The target is a PD(D/E)XK endonuclease domain-containing protein from Pseudomonadota.

Target sequence: MPIRKTPLHENTLSHYQNHSFEYMLLAWLLNGGWEASKPGVDLGSKTDVQVSDGIKLYRIQVKCLDTPDDNIKVENKWKNAPTPIDYVVYFSKRAKWGYILPAFQGTKKSLKSEGHIRFEQNPEDFLRAFENV

Starting nanobody, numbered sequentially rather than by an antibody scheme: QVQLVESGGGLVQAGGSLRLSCVVSGSISNVHRMGWYRQAPGKQRELVAAISSRGYIYYVDSVKGRFTISKDNAKKTVYLQMNSLKPEDTADYFCNLRRDLRGRDQVWGQGTQVTVSS

Here is the predicted structure of the unmutated complex.
Amino acid sequence: MPIRKTPLHENTLSHYQNHSFEYMLLAWLLNGGWEASKPGVDLGSKTDVQVSDGIKLYRIQVKCLDTPDDNIKVENKWKNAPTPIDYVVYFSKRAKWGYILPAFQGTKKSLKSEGHIRFEQNPEDFLRAFENV
Amino acid sequence: QVQLVESGGGLVQAGGSLRLSCVVSGSISNVHRMGWYRQAPGKQRELVAAISSRGYIYYVDSVKGRFTISKDNAKKTVYLQMNSLKPEDTADYFCNLRRDLRGRDQVWGQGTQVTVSS
């Protein structure tokens, strides 16, 4: 059993948790038979996971929310970004829900807006939402 | 070329039922998802129900438990059974077929009007 020998910086745990959702998403897509990958270098493209249907490549940004309450608004802060994002996936860190939504530009939107799909944080329910968004 | 032909719309009293049909002419290979959208006057078009090629189903919350989407691959038809209809369900209903995830390659039907009176 490994033992941590150095103090964990308080922000390091949050950082690891945020990245864990990106790897969870990748694994869920692969488990569903989708070609999926993570970029090896973050160049400010906002792309955390890439997914392909075998012909086209789609870009997914992953965001984490430190709240169990899904009655909130979210904001698109990449409105002038040179690289388009196809989907944004939100994970609650404190509850077992997530949301997938088409990327939108320059506006705040409720997580519950039309065209946004809630999923429970498990592979089957995520794939249901992903294939229908 | 693929074409979608909707039928089954009409005028119905609140609490009633309608069954919409969408017949696909042409090949249904490479279909990613089929769905029903609706658009009421003064509102944005919204996805009501969808079924992916693998059979995953989505419903918008306002119709969950009242509407049922299904497909018959032999007849190349997608159905929307609408029960317990409410006046707020009044809209043009459109069948949609996507061949890619984002709907960059998609086909729309011409729509069928559903009117629910009090």

All structures and outcomes here are computed predictions, and real binding may differ.

## Mutant 1: D100N, D105E

Both substitutions fall in the binder's CDR3, where Asp100 forms a salt bridge with target Lys56 and Asp105 only grazes that lysine. The pair is predicted to diminish binding. No reliable pose emerges, but neutral asparagine cannot keep the salt bridge, a plausible cause.

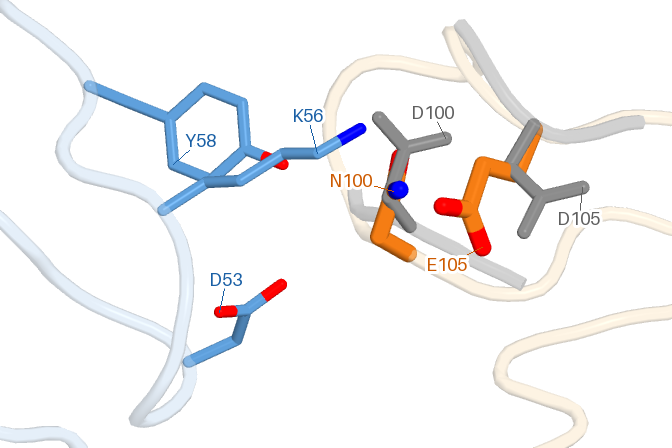
D100N and D105E overlaid on the parent's pose, with old side chains gray, new ones orange, and target Asp53, Lys56 and Tyr58 blue. Dashes in these pictures mark polar contacts in a single prediction; the text goes by what most predictions agree on, which may be fewer bonds.

## Mutant 2: L101F, R102L

In CDR3, Leu101 nestles against target Trp34, Tyr58 and Phe130, while Arg102 lies against target Tyr58 and Tyr87 and pairs with Asp86. Predicted binding diminishes, and the mutant cannot be placed with confidence. Phenylalanine may crowd the aromatic patch, or leucine at 102 may lack the necessary reach and charge.

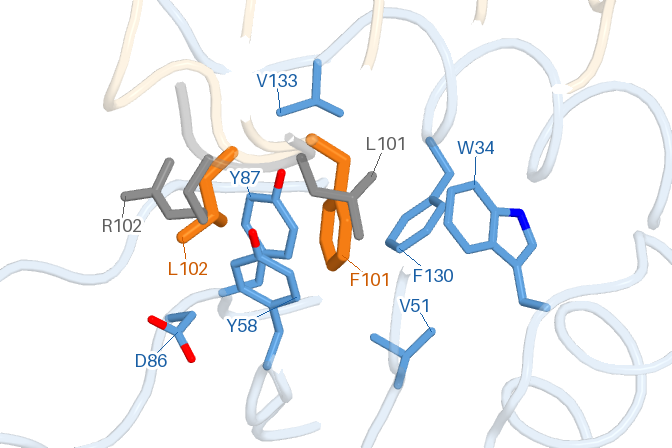
L101F and R102L among target residues including Trp34, Tyr58, Asp86, Tyr87 and Phe130.

## Mutant 3: A50L, Y56N

In CDR2, Ala50 brushes target Asn132, and Tyr56 rests on the target helix bearing Leu127, Arg128 and Glu131. Together the substitutions are expected to diminish binding. The new contacts are uncertain, though asparagine would cover less of the helix and leucine may not fit at 50.

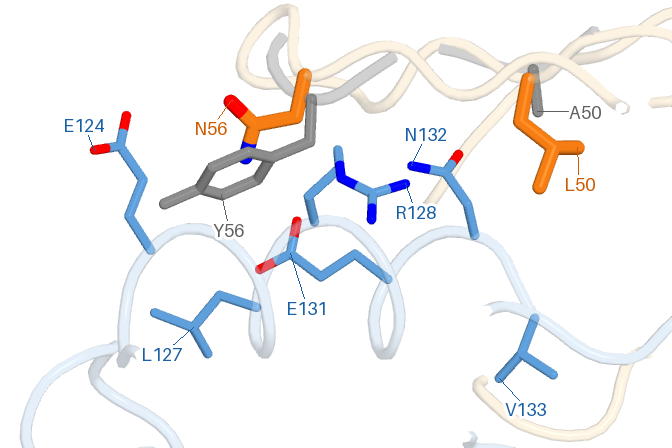
Y56N and A50L on the parent's pose, near target Leu127, Arg128, Glu131 and Asn132.

## Mutant 4: D100Y, R102N

These substitutions replace the CDR3 charges that pair with target Lys56 and Asp86, respectively. The prediction is diminished binding, with no dependable pose. Neither new side chain can form a salt bridge, so poorer charge matching is a likely explanation.

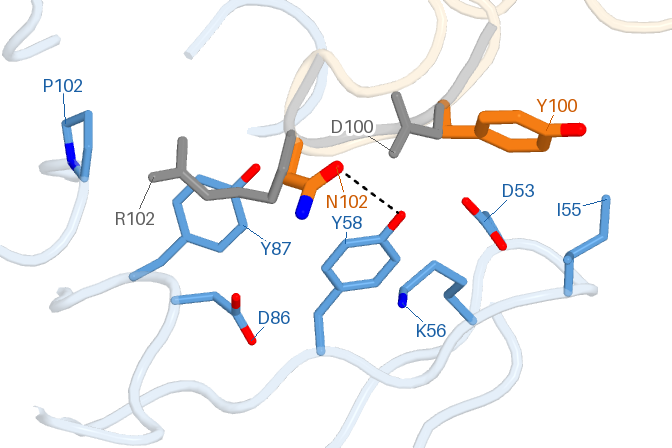
R102N and D100Y beside target Lys56, Tyr58, Asp86 and Tyr87.

## Mutant 5: Y56E, D100L

The parent's Tyr56 covers target Leu127, Arg128 and Glu131, and its Asp100 pairs with target Lys56. Replacing both is predicted to diminish binding. The geometry is unresolved, but glutamate could be repelled by target Glu131, and leucine offers the lysine no countercharge.

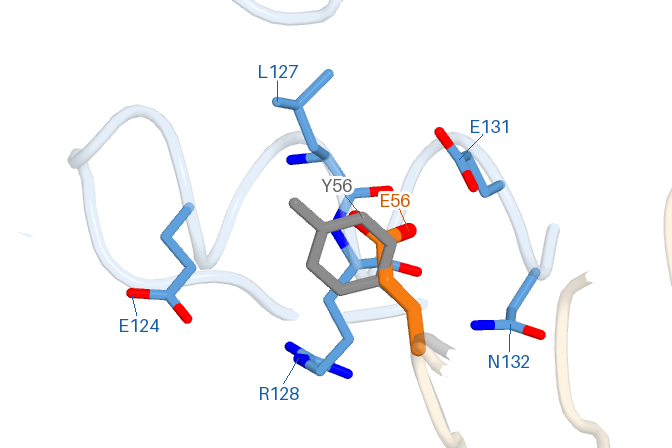
Y56E on the parent's pose, with target Glu124, Leu127, Arg128 and Glu131.

## Mutant 6: I51V, R98N

Ile51 in CDR2 hardly reaches target Asn132, whereas Arg98 in CDR3 hydrogen-bonds to the backbone of target Val133. Modelled binding diminishes, and no convincing complex results. Asparagine may be too short to preserve that bond, although valine could also alter the packing beneath CDR2.

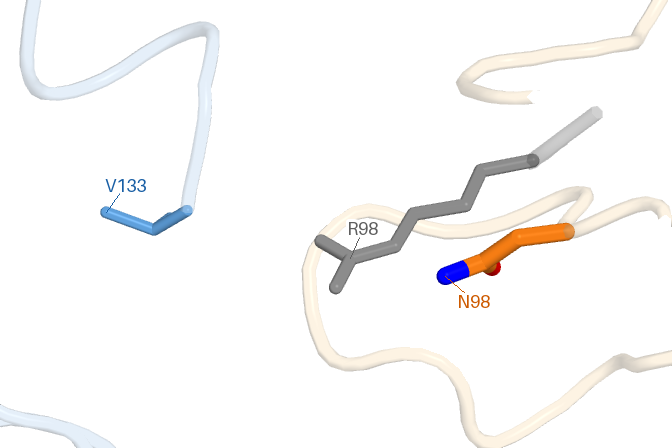
R98N next to target Val133.

## Mutant 7: S52G, I57F

Within CDR2, Ser52 hydrogen-bonds to target Glu131, and Ile57 skims target Arg128 and Asn132. This combination is predicted to diminish binding, leaving the placement uncertain. Loss of the serine hydroxyl could be responsible, as could the added bulk at 57.

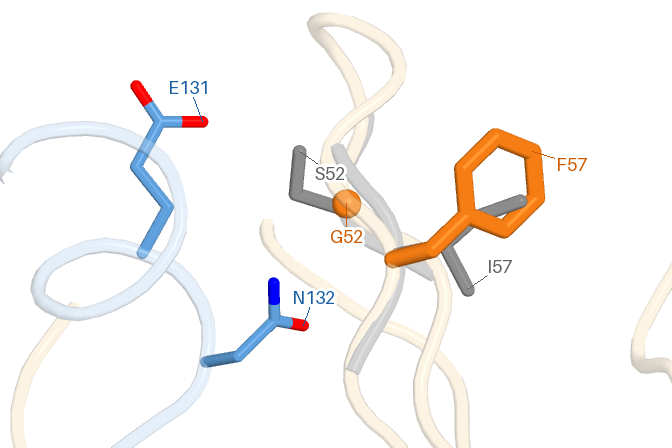
S52G and I57F on the parent's pose, beside target Glu131 and Asn132.

## Mutant 8: S29D, R99Y

Neither Ser29 in CDR1 nor Arg99 in CDR3 touches the target consistently. The substitutions are predicted to boost binding, and both pass into the new parent. Their replacements make no lasting target contact either, so direct interactions do not explain the gain. An effect on loop shape or overall charge is possible.

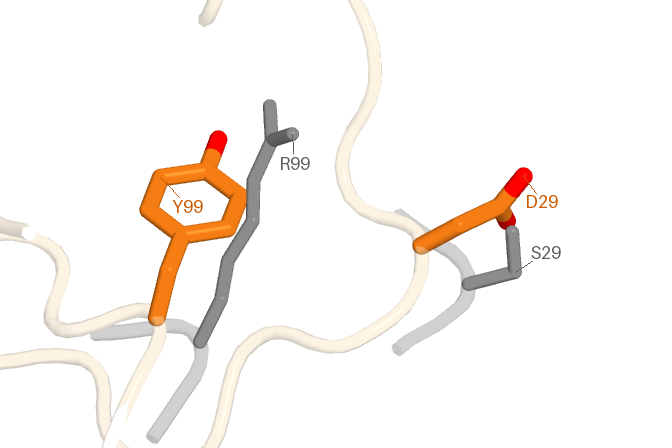
S29D and R99Y, with no target residue close enough to draw.

## Mutant 9: Y99H, D100I

The parent's Tyr99 has no regular target partner, while its Asp100 both leans on target Lys56 and forms a salt bridge with it. Predicted binding diminishes sharply. With no trustworthy pose to inspect, the likelier cause is nonpolar isoleucine where an acid met the lysine, although the substitutions are not separated here.

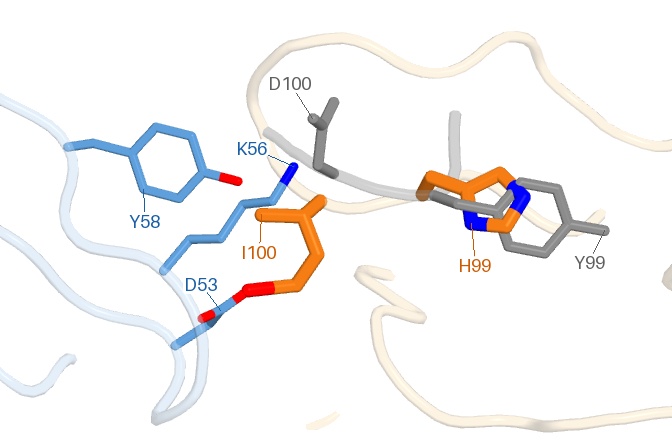
D100I and Y99H with target Asp53, Lys56 and Tyr58.

## Mutant 10: I57Y, D100Y

Tyrosines replace binder Ile57, at the fringe of target Arg128 and Asn132, and binder Asp100, the partner of target Lys56. They are expected to diminish binding greatly. The arrangement is unclear, but the result again suggests that position 100 needs a negative charge.

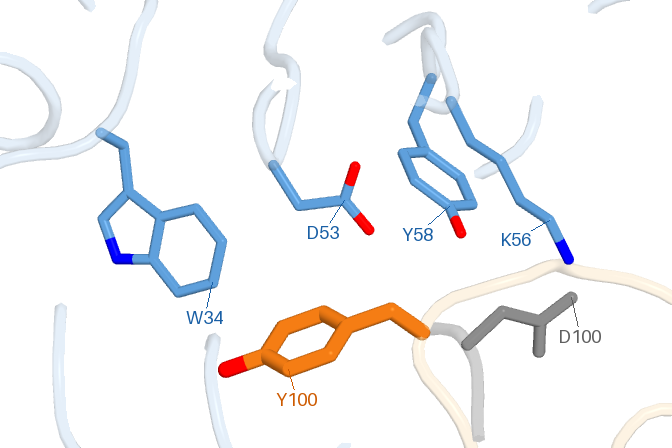
D100Y on the parent's pose, near target Trp34, Asp53, Lys56 and Tyr58.

## Mutant 11: A50R, S52K

Long, basic side chains replace two small CDR2 residues: Ala50, just touching target Asn132, and Ser52, hydrogen-bonded to target Glu131. Computed binding is strongly diminished, and the mutant finds no clear placement. Lysine could in principle pair with the glutamate, but there may be too little room for either newcomer.

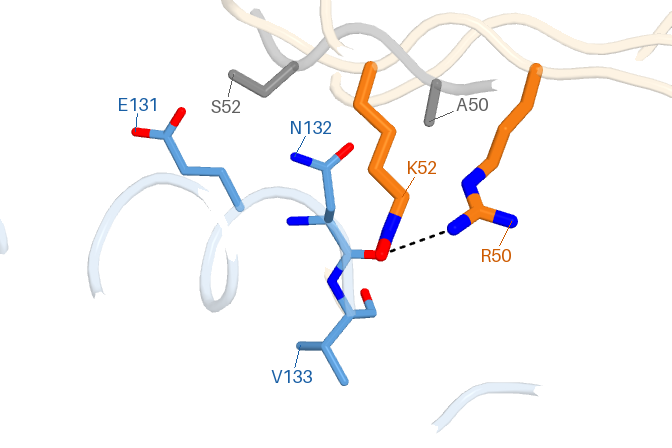
S52K and A50R beside target Glu131, Asn132 and Val133.

## Mutant 12: I51V, Y56F

Binder Ile51, in marginal contact with target Asn132, loses a methyl group. Binder Tyr56, lying along target Glu124, Leu127, Arg128 and Glu131, loses its hydroxyl. These changes are predicted to diminish binding severely, and no pose is reliable. The hydroxyl may suit this highly charged helix, but I51V also appears in mutant 6 and could be the cause.

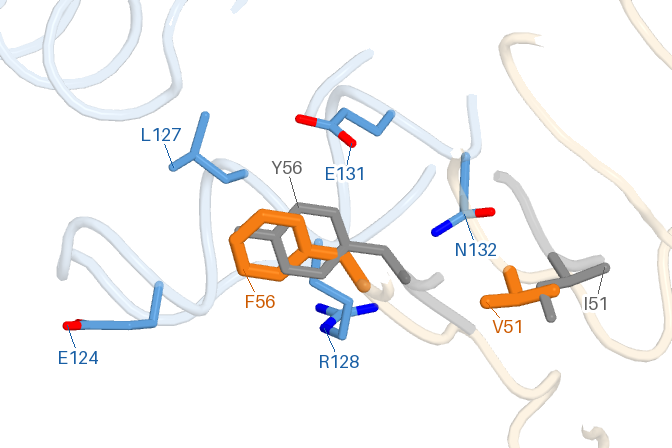
Y56F and I51V with target Glu124, Leu127, Arg128, Glu131 and Asn132.

## Mutant 13: Y99H, R104G

In CDR3, Tyr99 lacks a stable target contact, and Arg104 forms a salt bridge with target Asp86. A boost in binding is predicted, making this mutant the parent.

Neither His99 nor Gly104 engages the target steadily, so that bridge is gone. Binder Arg102 gives up its packing and backbone hydrogen bond at target Asp86 and bonds to the backbone of target Val133. Binder Arg54 gains packing against target Glu131. Glycine's flexibility may let CDR3 settle differently, though its contribution is not isolated. The presence of His99 here also points to D100I as the main liability in mutant 9.

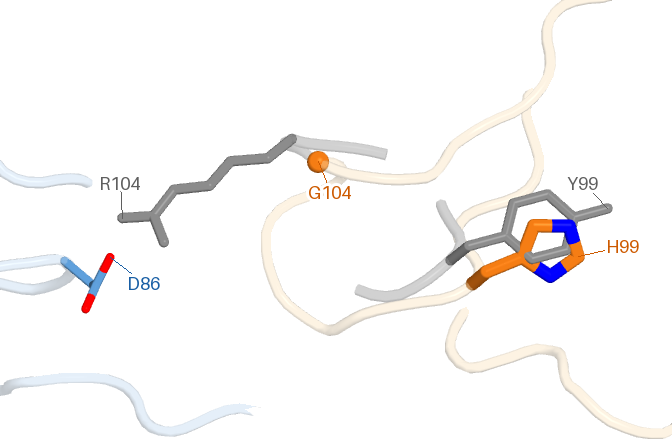
R104G and Y99H with target Asp86.

## Mutant 14: V31I, D100E

Val31 in CDR1 has no persistent target contact, while Asp100 in CDR3 packs and pairs with target Lys56. Predicted binding is essentially unchanged, so the parent stays. Glu100 keeps the salt bridge without the packing, Ile31 finds no steady partner, and the backbone of framework Leu47 gains a hydrogen bond to target Glu114. Position 100 apparently accepts either acid.

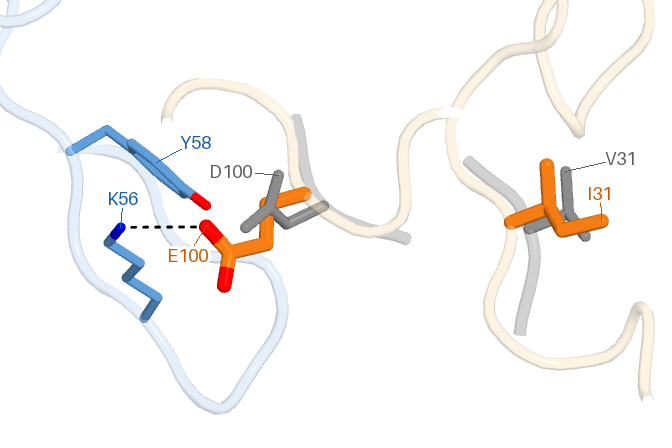
D100E and V31I with target Lys56 and Tyr58.

## Mutant 15: H99Y, D100E

Binder His99, which has no consistent target contact, returns to tyrosine, and Asp100, paired with target Lys56, lengthens to glutamate. The combination is predicted to boost binding and becomes the parent.

Glu100 retains both the packing and the salt bridge. Binder Leu47 gains the backbone hydrogen bond to target Glu114, and binder Arg102 again rests against target Asp86, while binder Leu101 loses its packing with target Phe130. Comparison with mutant 14 suggests that Tyr99 helps, presumably indirectly since it still lacks a target partner. However, those mutants also differ at position 31.

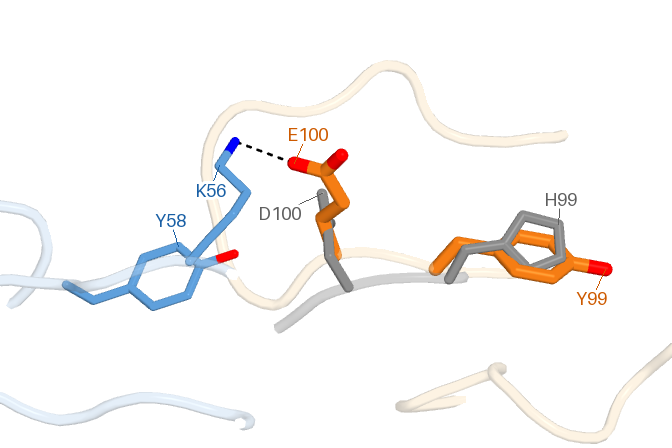
D100E and H99Y with target Lys56 and Tyr58.

## Mutant 16: S52G, E100W

The parent's Ser52 hydrogen-bonds to target Glu131, and its Glu100 pairs with target Lys56. Substituting both is predicted to diminish binding markedly, and the parent is kept. No credible pose remains, plausibly because the hydroxyl and the negative charge disappear together.

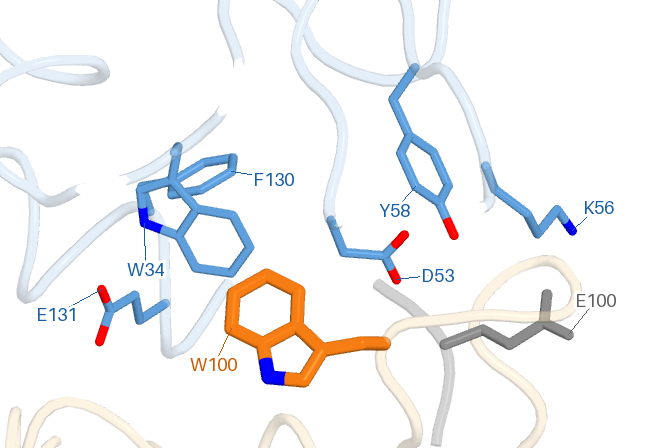
E100W on the parent's pose, near target Trp34, Asp53, Lys56 and Tyr58.

## The resulting design

Mutant 15 is the best overall. It carries S29D, R99Y, D100E and R104G, has a confidently modelled interface, and is predicted to bind far better than the starting nanobody.

Final sequence: QVQLVESGGGLVQAGGSLRLSCVVSGSIDNVHRMGWYRQAPGKQRELVAAISSRGYIYYVDSVKGRFTISKDNAKKTVYLQMNSLKPEDTADYFCNLRYELRGGDQVWGQGTQVTVSS

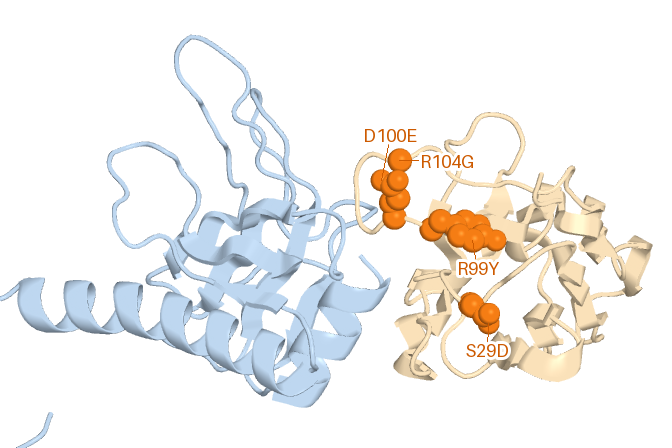
The final complex, with the target pale blue, the binder pale orange, and side chains that differ from the start as orange spheres.

In CDR3, the predictions favor an acid at 100 facing target Lys56. They also support keeping Leu101 against target Trp34 and Tyr58, and long arginines at 98 and 102 that reach the backbone of target Val133. Asp29, Tyr99 and Gly104 accompany the predicted gains without steady target contacts, and the salt bridge from 104 appears dispensable.

In CDR2, they favor a small residue at 50, isoleucine at 51, a small hydrogen-bond donor at 52 for target Glu131, and tyrosine at 56 along the target helix. Binder His32, Arg33, Arg54 and Tyr58 also carry the modelled interface but remain untested.

Because every mutant combines two substitutions, these preferences are inferences. The predictions argue against enlarging binder positions 50 and 52, removing the hydroxyl at 52 or 56, and, most consistently, giving up the negative charge at 100.